A leucine at the tip of a helix, with the protein's first and last residues close by, marks the site we're looking at on adenylyl-sulfate kinase from Planctomycetia. The binder is a 113-residue nanobody, numbered sequentially along its chain.

Target: MLIAMAGLPGSGKSTLASRLAEALGGVVLSKDVVRAALFAPSVLDYSAAQDEIAMSAVYRAADYILRADPGRAVFLDGRTFSKPGQLDAPIALAASLNQPLQVIECACSDTLACARLEADHRAGTHPAGNRTPEMYAGVRAAAVPLTVPRLTLDTGALSLEDCVSRALAYLSRH

Starting nanobody: DVQLVESGGGLVQPGGSLRLSCAASESISSTALLAWYRQGPGEQRELVAVIYASGLTDYADSVKGRFTISRDNAKNMVYLLMSNLRPEDTAVYYCNRGRRDPWGQGTQVTVSS

Predicted starting complex, target first:
């Protein structure tokens, strides 16, 4: 199963992906973890080029995993999928695997997203050190609505357990 | 790639029980979800029960409390224990990995007096 986790930074998509991977015995391929592993602090710049290199490794790993075990769940996390064409690569990957791409979009208010990012930044617990309100504002300004079939979850209105339950129901039926 | 073969169907009286079996040709230990579906005469195929890799389960409302899905990863088997069967449970039953595999022939369950 190939699942793209869509949503702006601080929308709760990484927390949901982790919980879904636990339920499904699956794996989360995180752009932010891969980027931090590939680029030592002295060369880490969070550029679009580093983003694309990290995502290229994520897609290659997903292809390898799902060719060896098509029944495994693989979550693509760390890209917002909020810019035109960002879903083209995971759509093409799913087609090459003869599987549908499933998309789960996490949404919340800008206020809640920024509050979550500030809490993560103060705690130092996220692999990406640039997750700030300024980064959020830039991503939000460039974002466009998704047009693909998807499940959309309001992570500000729904509990985490409700989000997990709805996502599992969606994944079993689509 | 994987082949899923259903068995254990038959004719049963109302209130009776059956256990359906699904044999997988490959390991299912890392399979994210496995589910039973059914198709009655002139009906669309519907989800009956699902089991996730974690062991969590979910059921269609029409079968809750009567049906139990289980998996044996060591034997590559998925089971559906059907209890208190009703005429409306009459269908061909299929197992699949969330509609991702080719459908097998299924197994016929007929509930009739």
């Amino acid at each position: 199963m190939l699942i793209a986790m869509a949503g702006l930074p601080g929308s709760g998509k990484s927390t949901l992906a982790s919980r879904l991977a636990e339920a499904l015995g699956g794996v989360v391929l995180s752009k932010d973890v891969v980027r931090a592993a590939l680029f030592a602090p002295s060369v880490l710049d969070y550029s679009a080029a580093q983003d694309e290199i990290a995502m290229s490794a994520v897609y290659r790993a997903a292809d390898y995993i799902l060719r060896a075990d098509p029944g495994r769940a693989v979550f693509l996390d760390g890209r917002t999928f909020s810019k035109p064409g960002q879903l083209d690569a995971p759509i093409a990957l799913a087609a090459s695997l003869n599987q549908p791409l499933q998309v789960i979009e996490c949404a919340c208010s800008d206020t809640l997203a920024c509050a979550r990012l500030e809490a993560d930044h103060r705690a130092g617990t996220h692999p990406a050190g640039n997750r700030t309100p300024e980064m959020y504002a830039g991503v939000r300004a460039a974002a466009v609505p998704l047009t693909v079939p998807r499940l959309t979850l309001d992570t500000g209105a729904l509990s985490l357990e409700d989000c997990v339950s709805r996502a599992l129901a969606y994944l079993s039926r689509h | 790639d994987v082949q899923l073969v259903e068995s254990g169907g038959g004719l049963v009286q109302p209130g009776g029980s059956l256990r359906l079996s699904c044999a997988a040709s490959e390991s299912i230990s890392s399979t994210a979800l496995l589910a039973w579906y059914r198709q009655g005469p002139g009906e669309q195929r519907e989800l009956v029960a699902v089991i996730y890799a974690s062991g969590l389960t979910d059921y269609a409302d029409s079968v809750k409390g009567r049906f139990t899905i289980s998996r044996d990863n060591a034997k590559n088997m998925v089971y559906l224990l059907m209890s208190n069967l009703r005429p409306e449970d009459t269908a061909v039953y299929y197992c699949n990995r969330g509609r991702r595999d080719p459908w097998g022939q299924g197994t016929q369950v007929t509930v009739s007096s």

All structures and outcomes here are computed, and none has been confirmed by experiment. Each variant is made from the best design so far, the parent, and compared with it. Mutations are always in the binder.

Q: Binder S54, in CDR2, rests against target A23 and hydrogen-bonds to its backbone through both main chain and side chain. How does predicted binding shift, if at all, with S54K?

A: It shifts sharply downward, and no reliable complex emerges. A long, charged lysine probably can't reproduce serine's short-range hydrogen bond at this helix end. The starting design remains the parent.

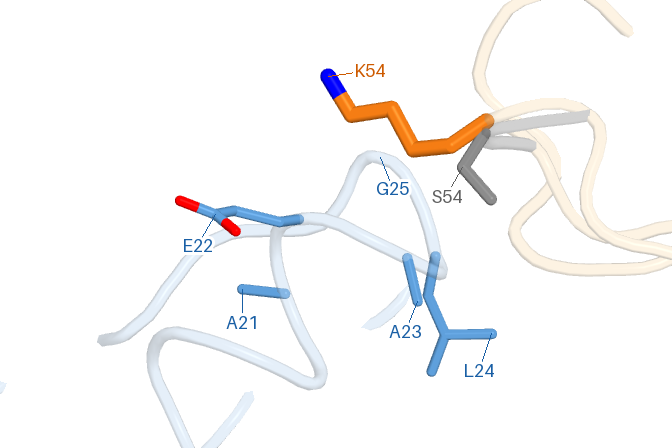
S54K laid onto the parent's pose by target A23 and L24, with the old side chain gray, the new one orange and target residues blue. These views use one predicted model apiece and draw its polar contacts as dashes; the text goes by what most predictions agree on, which may be fewer bonds.

Q: In CDR1, binder S30 hydrogen-bonds to target D69. In CDR2, Y52 lies against target L24 and L168 and hydrogen-bonds to the L168 backbone. Would S30A/Y52R hurt the modelled grip?

A: Yes, badly, leaving no trustworthy pose. Alanine has no hydroxyl to offer D69, and arginine brings a charge to a pair of leucines. Either could be responsible, and neither is kept.

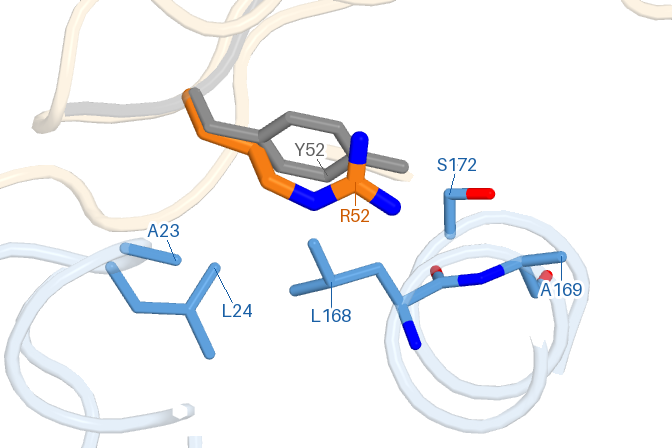
Y52R on the parent's pose, near target L24, L168 and S172.

Q: Binder D58, in CDR2, only grazes target R173, and G98, in CDR3, only grazes target S172. Would swapping the parent for D58E/G98T improve predicted binding?

A: No, it's a large setback, with no convincing placement on the target. Such faint contacts don't explain the loss, though a branched threonine might restrict a loop that glycine leaves flexible.

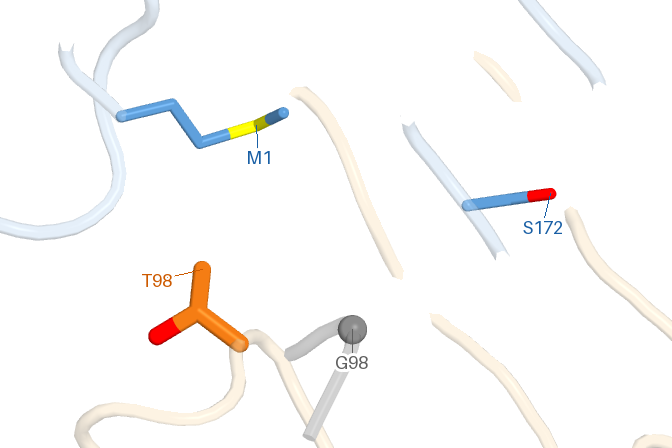
G98T on the parent's pose, near target M1 and S172.

Q: Binder A53, in CDR2, sits against target L24. In the model, does A53N tighten or loosen the complex?

A: It tightens the modelled complex. N53 keeps the L24 contact, extends to target G25 and gains a main-chain hydrogen bond with A23. Since that bond runs between backbones, asparagine probably helps by settling the loop against the helix end while covering a little more surface. A53N joins the parent.

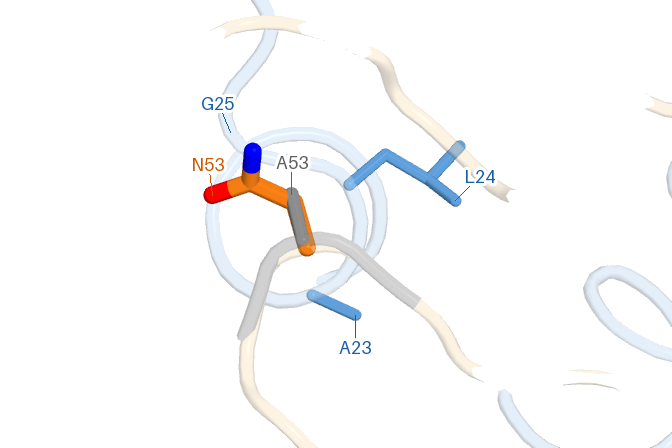
A53N beside target A23, L24 and G25.

Q: Binder G98 and R99, in CDR3, just brush target S172 and R173, respectively. If G98N/R99N were built, would we expect it to bind better than the parent?

A: Most likely, yes. N98 hydrogen-bonds to the backbone of target L171, while N99 finds no lasting partner. Elsewhere, binder Y52 gains a hydrogen bond to target S172, and binder R100 lets go of target M1 and Q102. The new bonds may help, as may removing a positive charge near R173, but the two mutations can't be credited separately. Both carry forward.

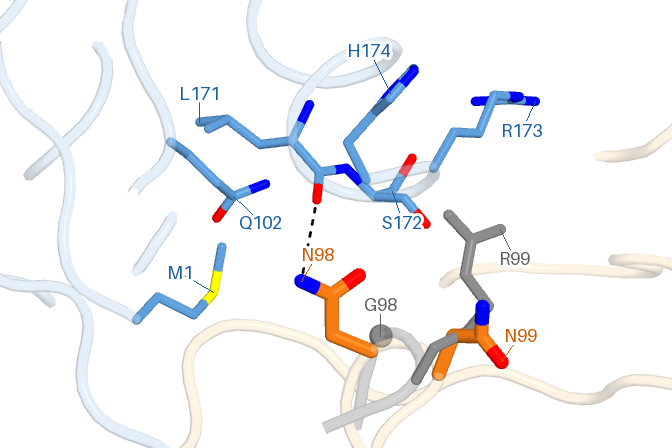
G98N/R99N near target M1, L171, S172 and R173.

Q: Binder V50, in CDR2, leans on target S172, and S54 still holds target A23. Is V50A/S54A a predicted gain in affinity?

A: No, predicted affinity falls steeply, and the binder has no dependable pose. Alanine at 54 is small but lacks the hydroxyl that bonds to A23, while alanine at 50 offers S172 less surface. Either loss could matter, and the parent stays.

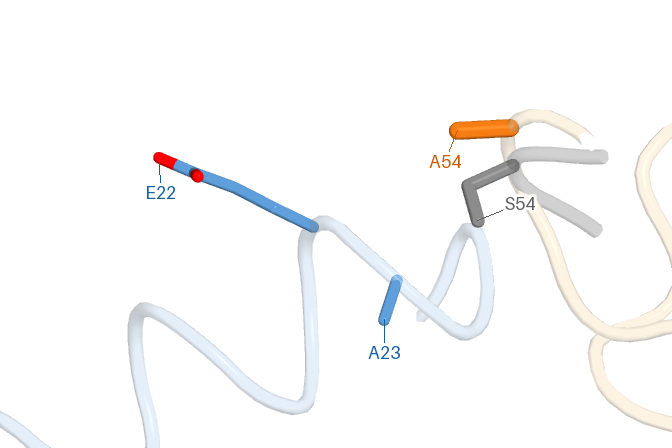
S54A on the parent's pose, near target E22 and A23.

Q: Binder S30 bonds to target D69. Nearby in CDR1, A32 nestles against target L24 and A73 and makes a main-chain hydrogen bond with G71. Which way, if any, does S30Q/A32V move predicted binding?

A: Far downward, with no credible complex. Both side chains grow. Valine may push the loop away from G71, or glutamine may overshoot D69, and this pairing can't tell us which.

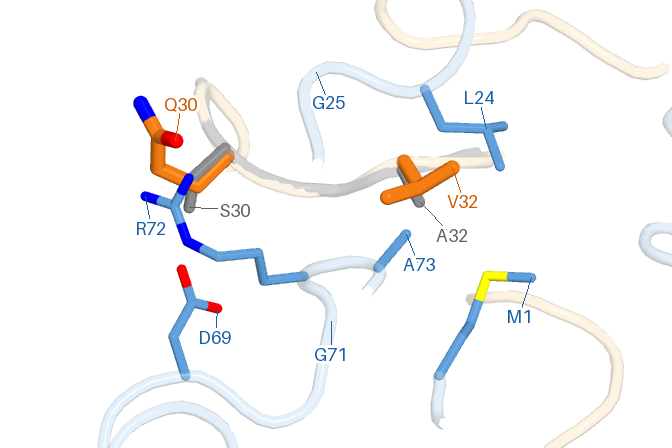
S30Q/A32V on the parent's pose, near target L24, D69, G71 and A73.

Q: Binder Y52 now touches target L24, L168 and S172, hydrogen-bonding to S172 and the L168 backbone. Binder N98 bonds to the target's L171 backbone. Would Y52F/N98V weaken the predicted grip?

A: Yes, severely, and the model can't settle on a pose. Phenylalanine keeps the ring but drops the hydroxyl, and valine has no amide. Losing these polar links to the target's last helix is a plausible cause, though the blame can't be divided.

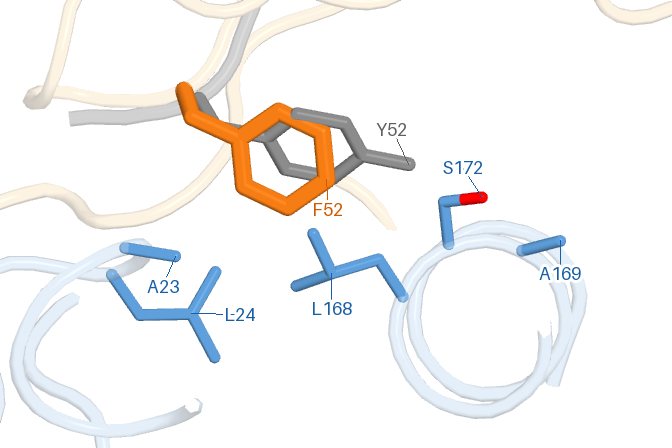
Y52F on the parent's pose, near target L24, L168 and S172.

Q: Binder S54 both touches and hydrogen-bonds to target A23. Would trading the parent for S54L improve the computed binding?

A: No, it's a major step back, and no reliable pose remains. Leucine might seem a good neighbor for an alanine, but hydrophobic bulk apparently can't stand in for a hydroxyl that meets the backbone.

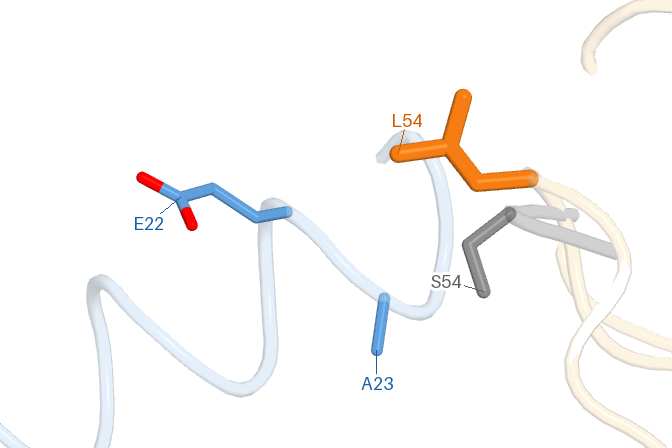
S54L on the parent's pose, near target E22 and A23.

Q: Binder Y52 bridges target L24 and L168, and N53 lies along target A23, L24 and G25. In the model, does Y52K/N53G tighten or loosen the complex?

A: It loosens the modelled complex greatly, leaving no clear docking position. Lysine gives up the ring that covers the leucines, and glycine removes a side chain and may make the loop floppier. Either would be a reasonable explanation, and the parent is unchanged.

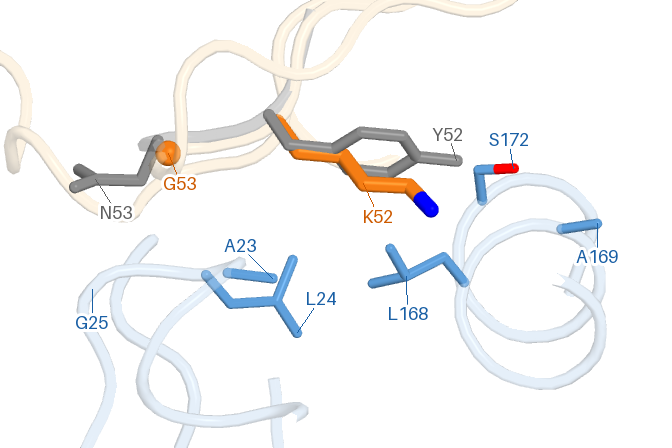
Y52K/N53G on the parent's pose, near target A23, L24, G25 and L168.

Q: Histidine, like the binder's S54 at target A23, can donate a hydrogen bond. If S54H were built, would it be expected to outbind the parent?

A: Probably not; it's predicted to fall far short, without a believable pose. The ring is much larger and holds its donor farther out. Taken with lysine, leucine and the paired alanine, this suggests the spot needs both small size and a well-placed hydroxyl.

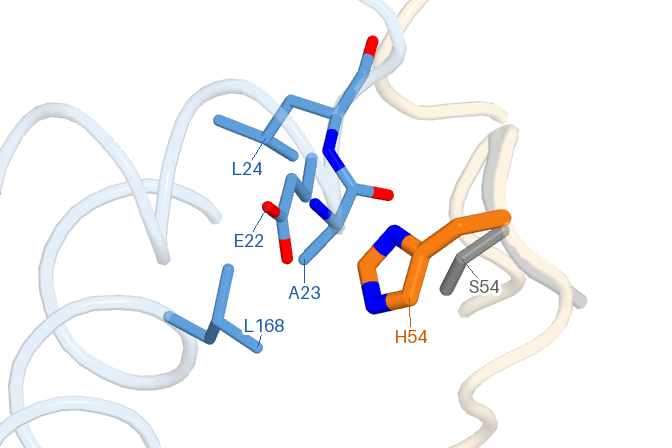
S54H on the parent's pose, near target E22, A23 and L24.

Q: Binder L33, in CDR1, fits against target M1 and S172. Is L33V a gain-of-affinity mutation in the model?

A: No, modelled affinity drops heavily, and the pose becomes unreliable. Valine is also hydrophobic, but it is shorter and branches closer to the backbone. It likely can't fill the space where the target's two ends meet, so L33 stays.

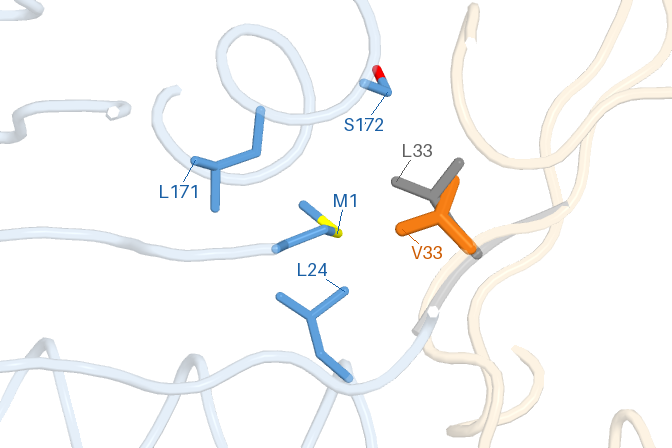
L33V on the parent's pose, near target M1, L171 and S172.

Q: Binder T31, in CDR1, skims target L24 and G71, while R100, in CDR3, now rests on target P100. What does T31S/R100Q do to predicted binding?

A: It shifts upward. S31 and Q100 touch what their predecessors did, and the changes appear elsewhere. Binder Y37, in the framework, gains a hydrogen bond to the target's S172 backbone, N98 gains one to the G71 backbone, and N99 settles against S172. Meanwhile, binder Y52 loses its hold on S172, and D58 loses a salt bridge it makes with target R173 in the parent.

The smaller side chains may let the binder reseat, though neither mutation can take the credit alone. Both go into the parent.

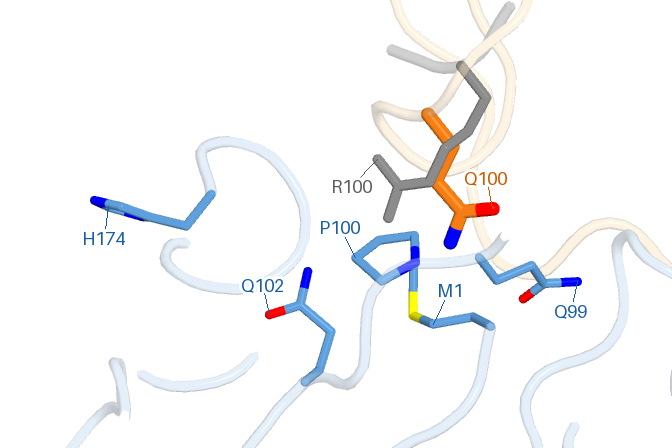
R100Q near target M1, Q99, P100 and Q102.

Q: Binder S31 makes only glancing contact with target L24 and G71. Would S31K hurt the predicted grip?

A: Yes, considerably, with no trustworthy complex left. The old contacts don't account for this. Lysine may be too long for a place that accepts serine or threonine, or its charge may sit poorly near target R72.

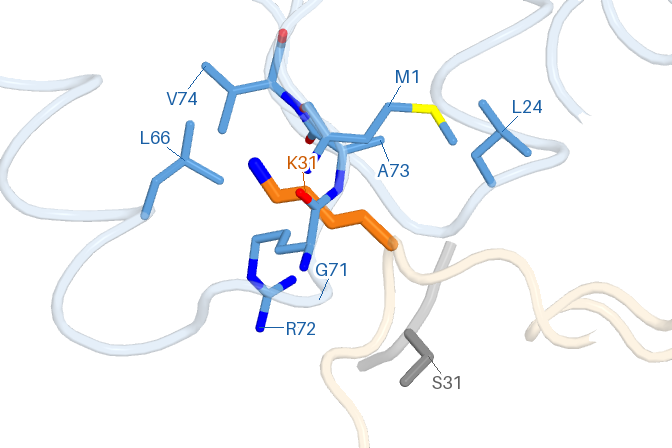
S31K on the parent's pose, near target L24, G71 and R72.

Q: Binder D58 now barely reaches target R173, and N99 lies against target S172. Would replacing the parent with D58T/N99D improve modelled binding?

A: No, it's a big setback, and no convincing pose appears. The pair removes a negative charge from CDR2 and adds one to CDR3. Aspartate may be costly to bury against S172, or D58 may matter more than its light contact implies. Neither mutation is kept.

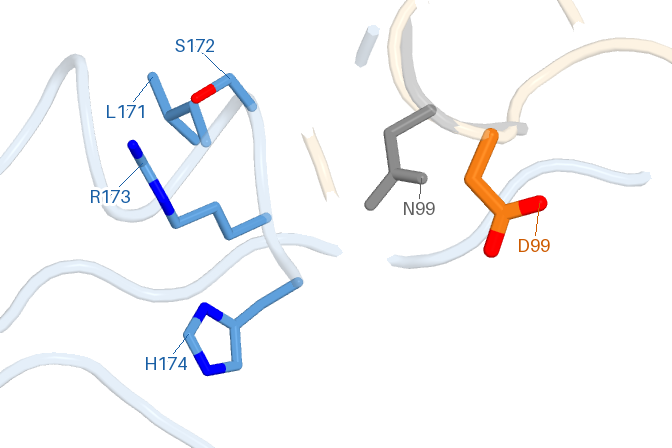
N99D on the parent's pose, near target S172, R173 and H174.

The best design overall carries T31S/A53N/G98N/R99N/R100Q. It has a confidently modelled interface and is predicted to bind far better than the start.

Final nanobody: DVQLVESGGGLVQPGGSLRLSCAASESISSSALLAWYRQGPGEQRELVAVIYNSGLTDYADSVKGRFTISRDNAKNMVYLLMSNLRPEDTAVYYCNRNNQDPWGQGTQVTVSS

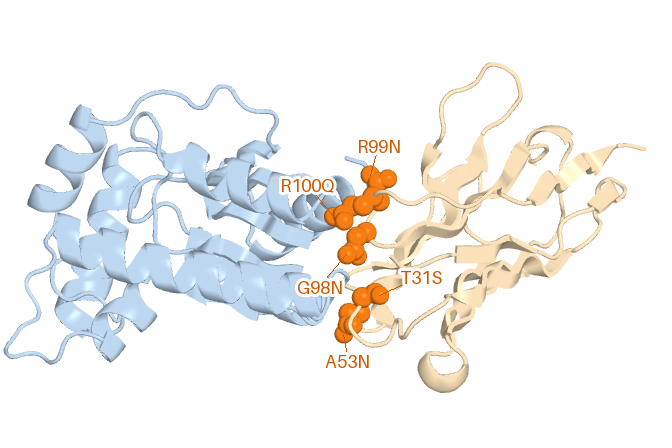
The final complex, with the target pale blue, the binder pale orange and side chains that differ from the start as orange spheres.

So what does this target want? The predictions favor close hydrophobic packing surrounded by hydrogen bonds, mostly to the target's backbone. In CDR2, that means a tyrosine at 52 across target L24 and L168, an asparagine at 53 along L24 and G25, and a small serine at 54 bonding to A23.

In CDR1, they favor a leucine at 33 against target M1, L171 and S172, with compact residues before it: S30 bonding to D69, a short side chain at 31, and A32 close to G71. In CDR3, neutral amides at 98 to 100 meet target M1, G71, S172 and P100. Binder Y37, L47 and V50 complete the contact with target S172 and R173.

The clearest things to avoid are a bulky replacement for S54, valine at 33 and lysine at 31, each of which ruins the predicted complex by itself. Replacing S30, A32, V50, Y52 or D58 also looks risky, though that evidence comes only from paired mutations.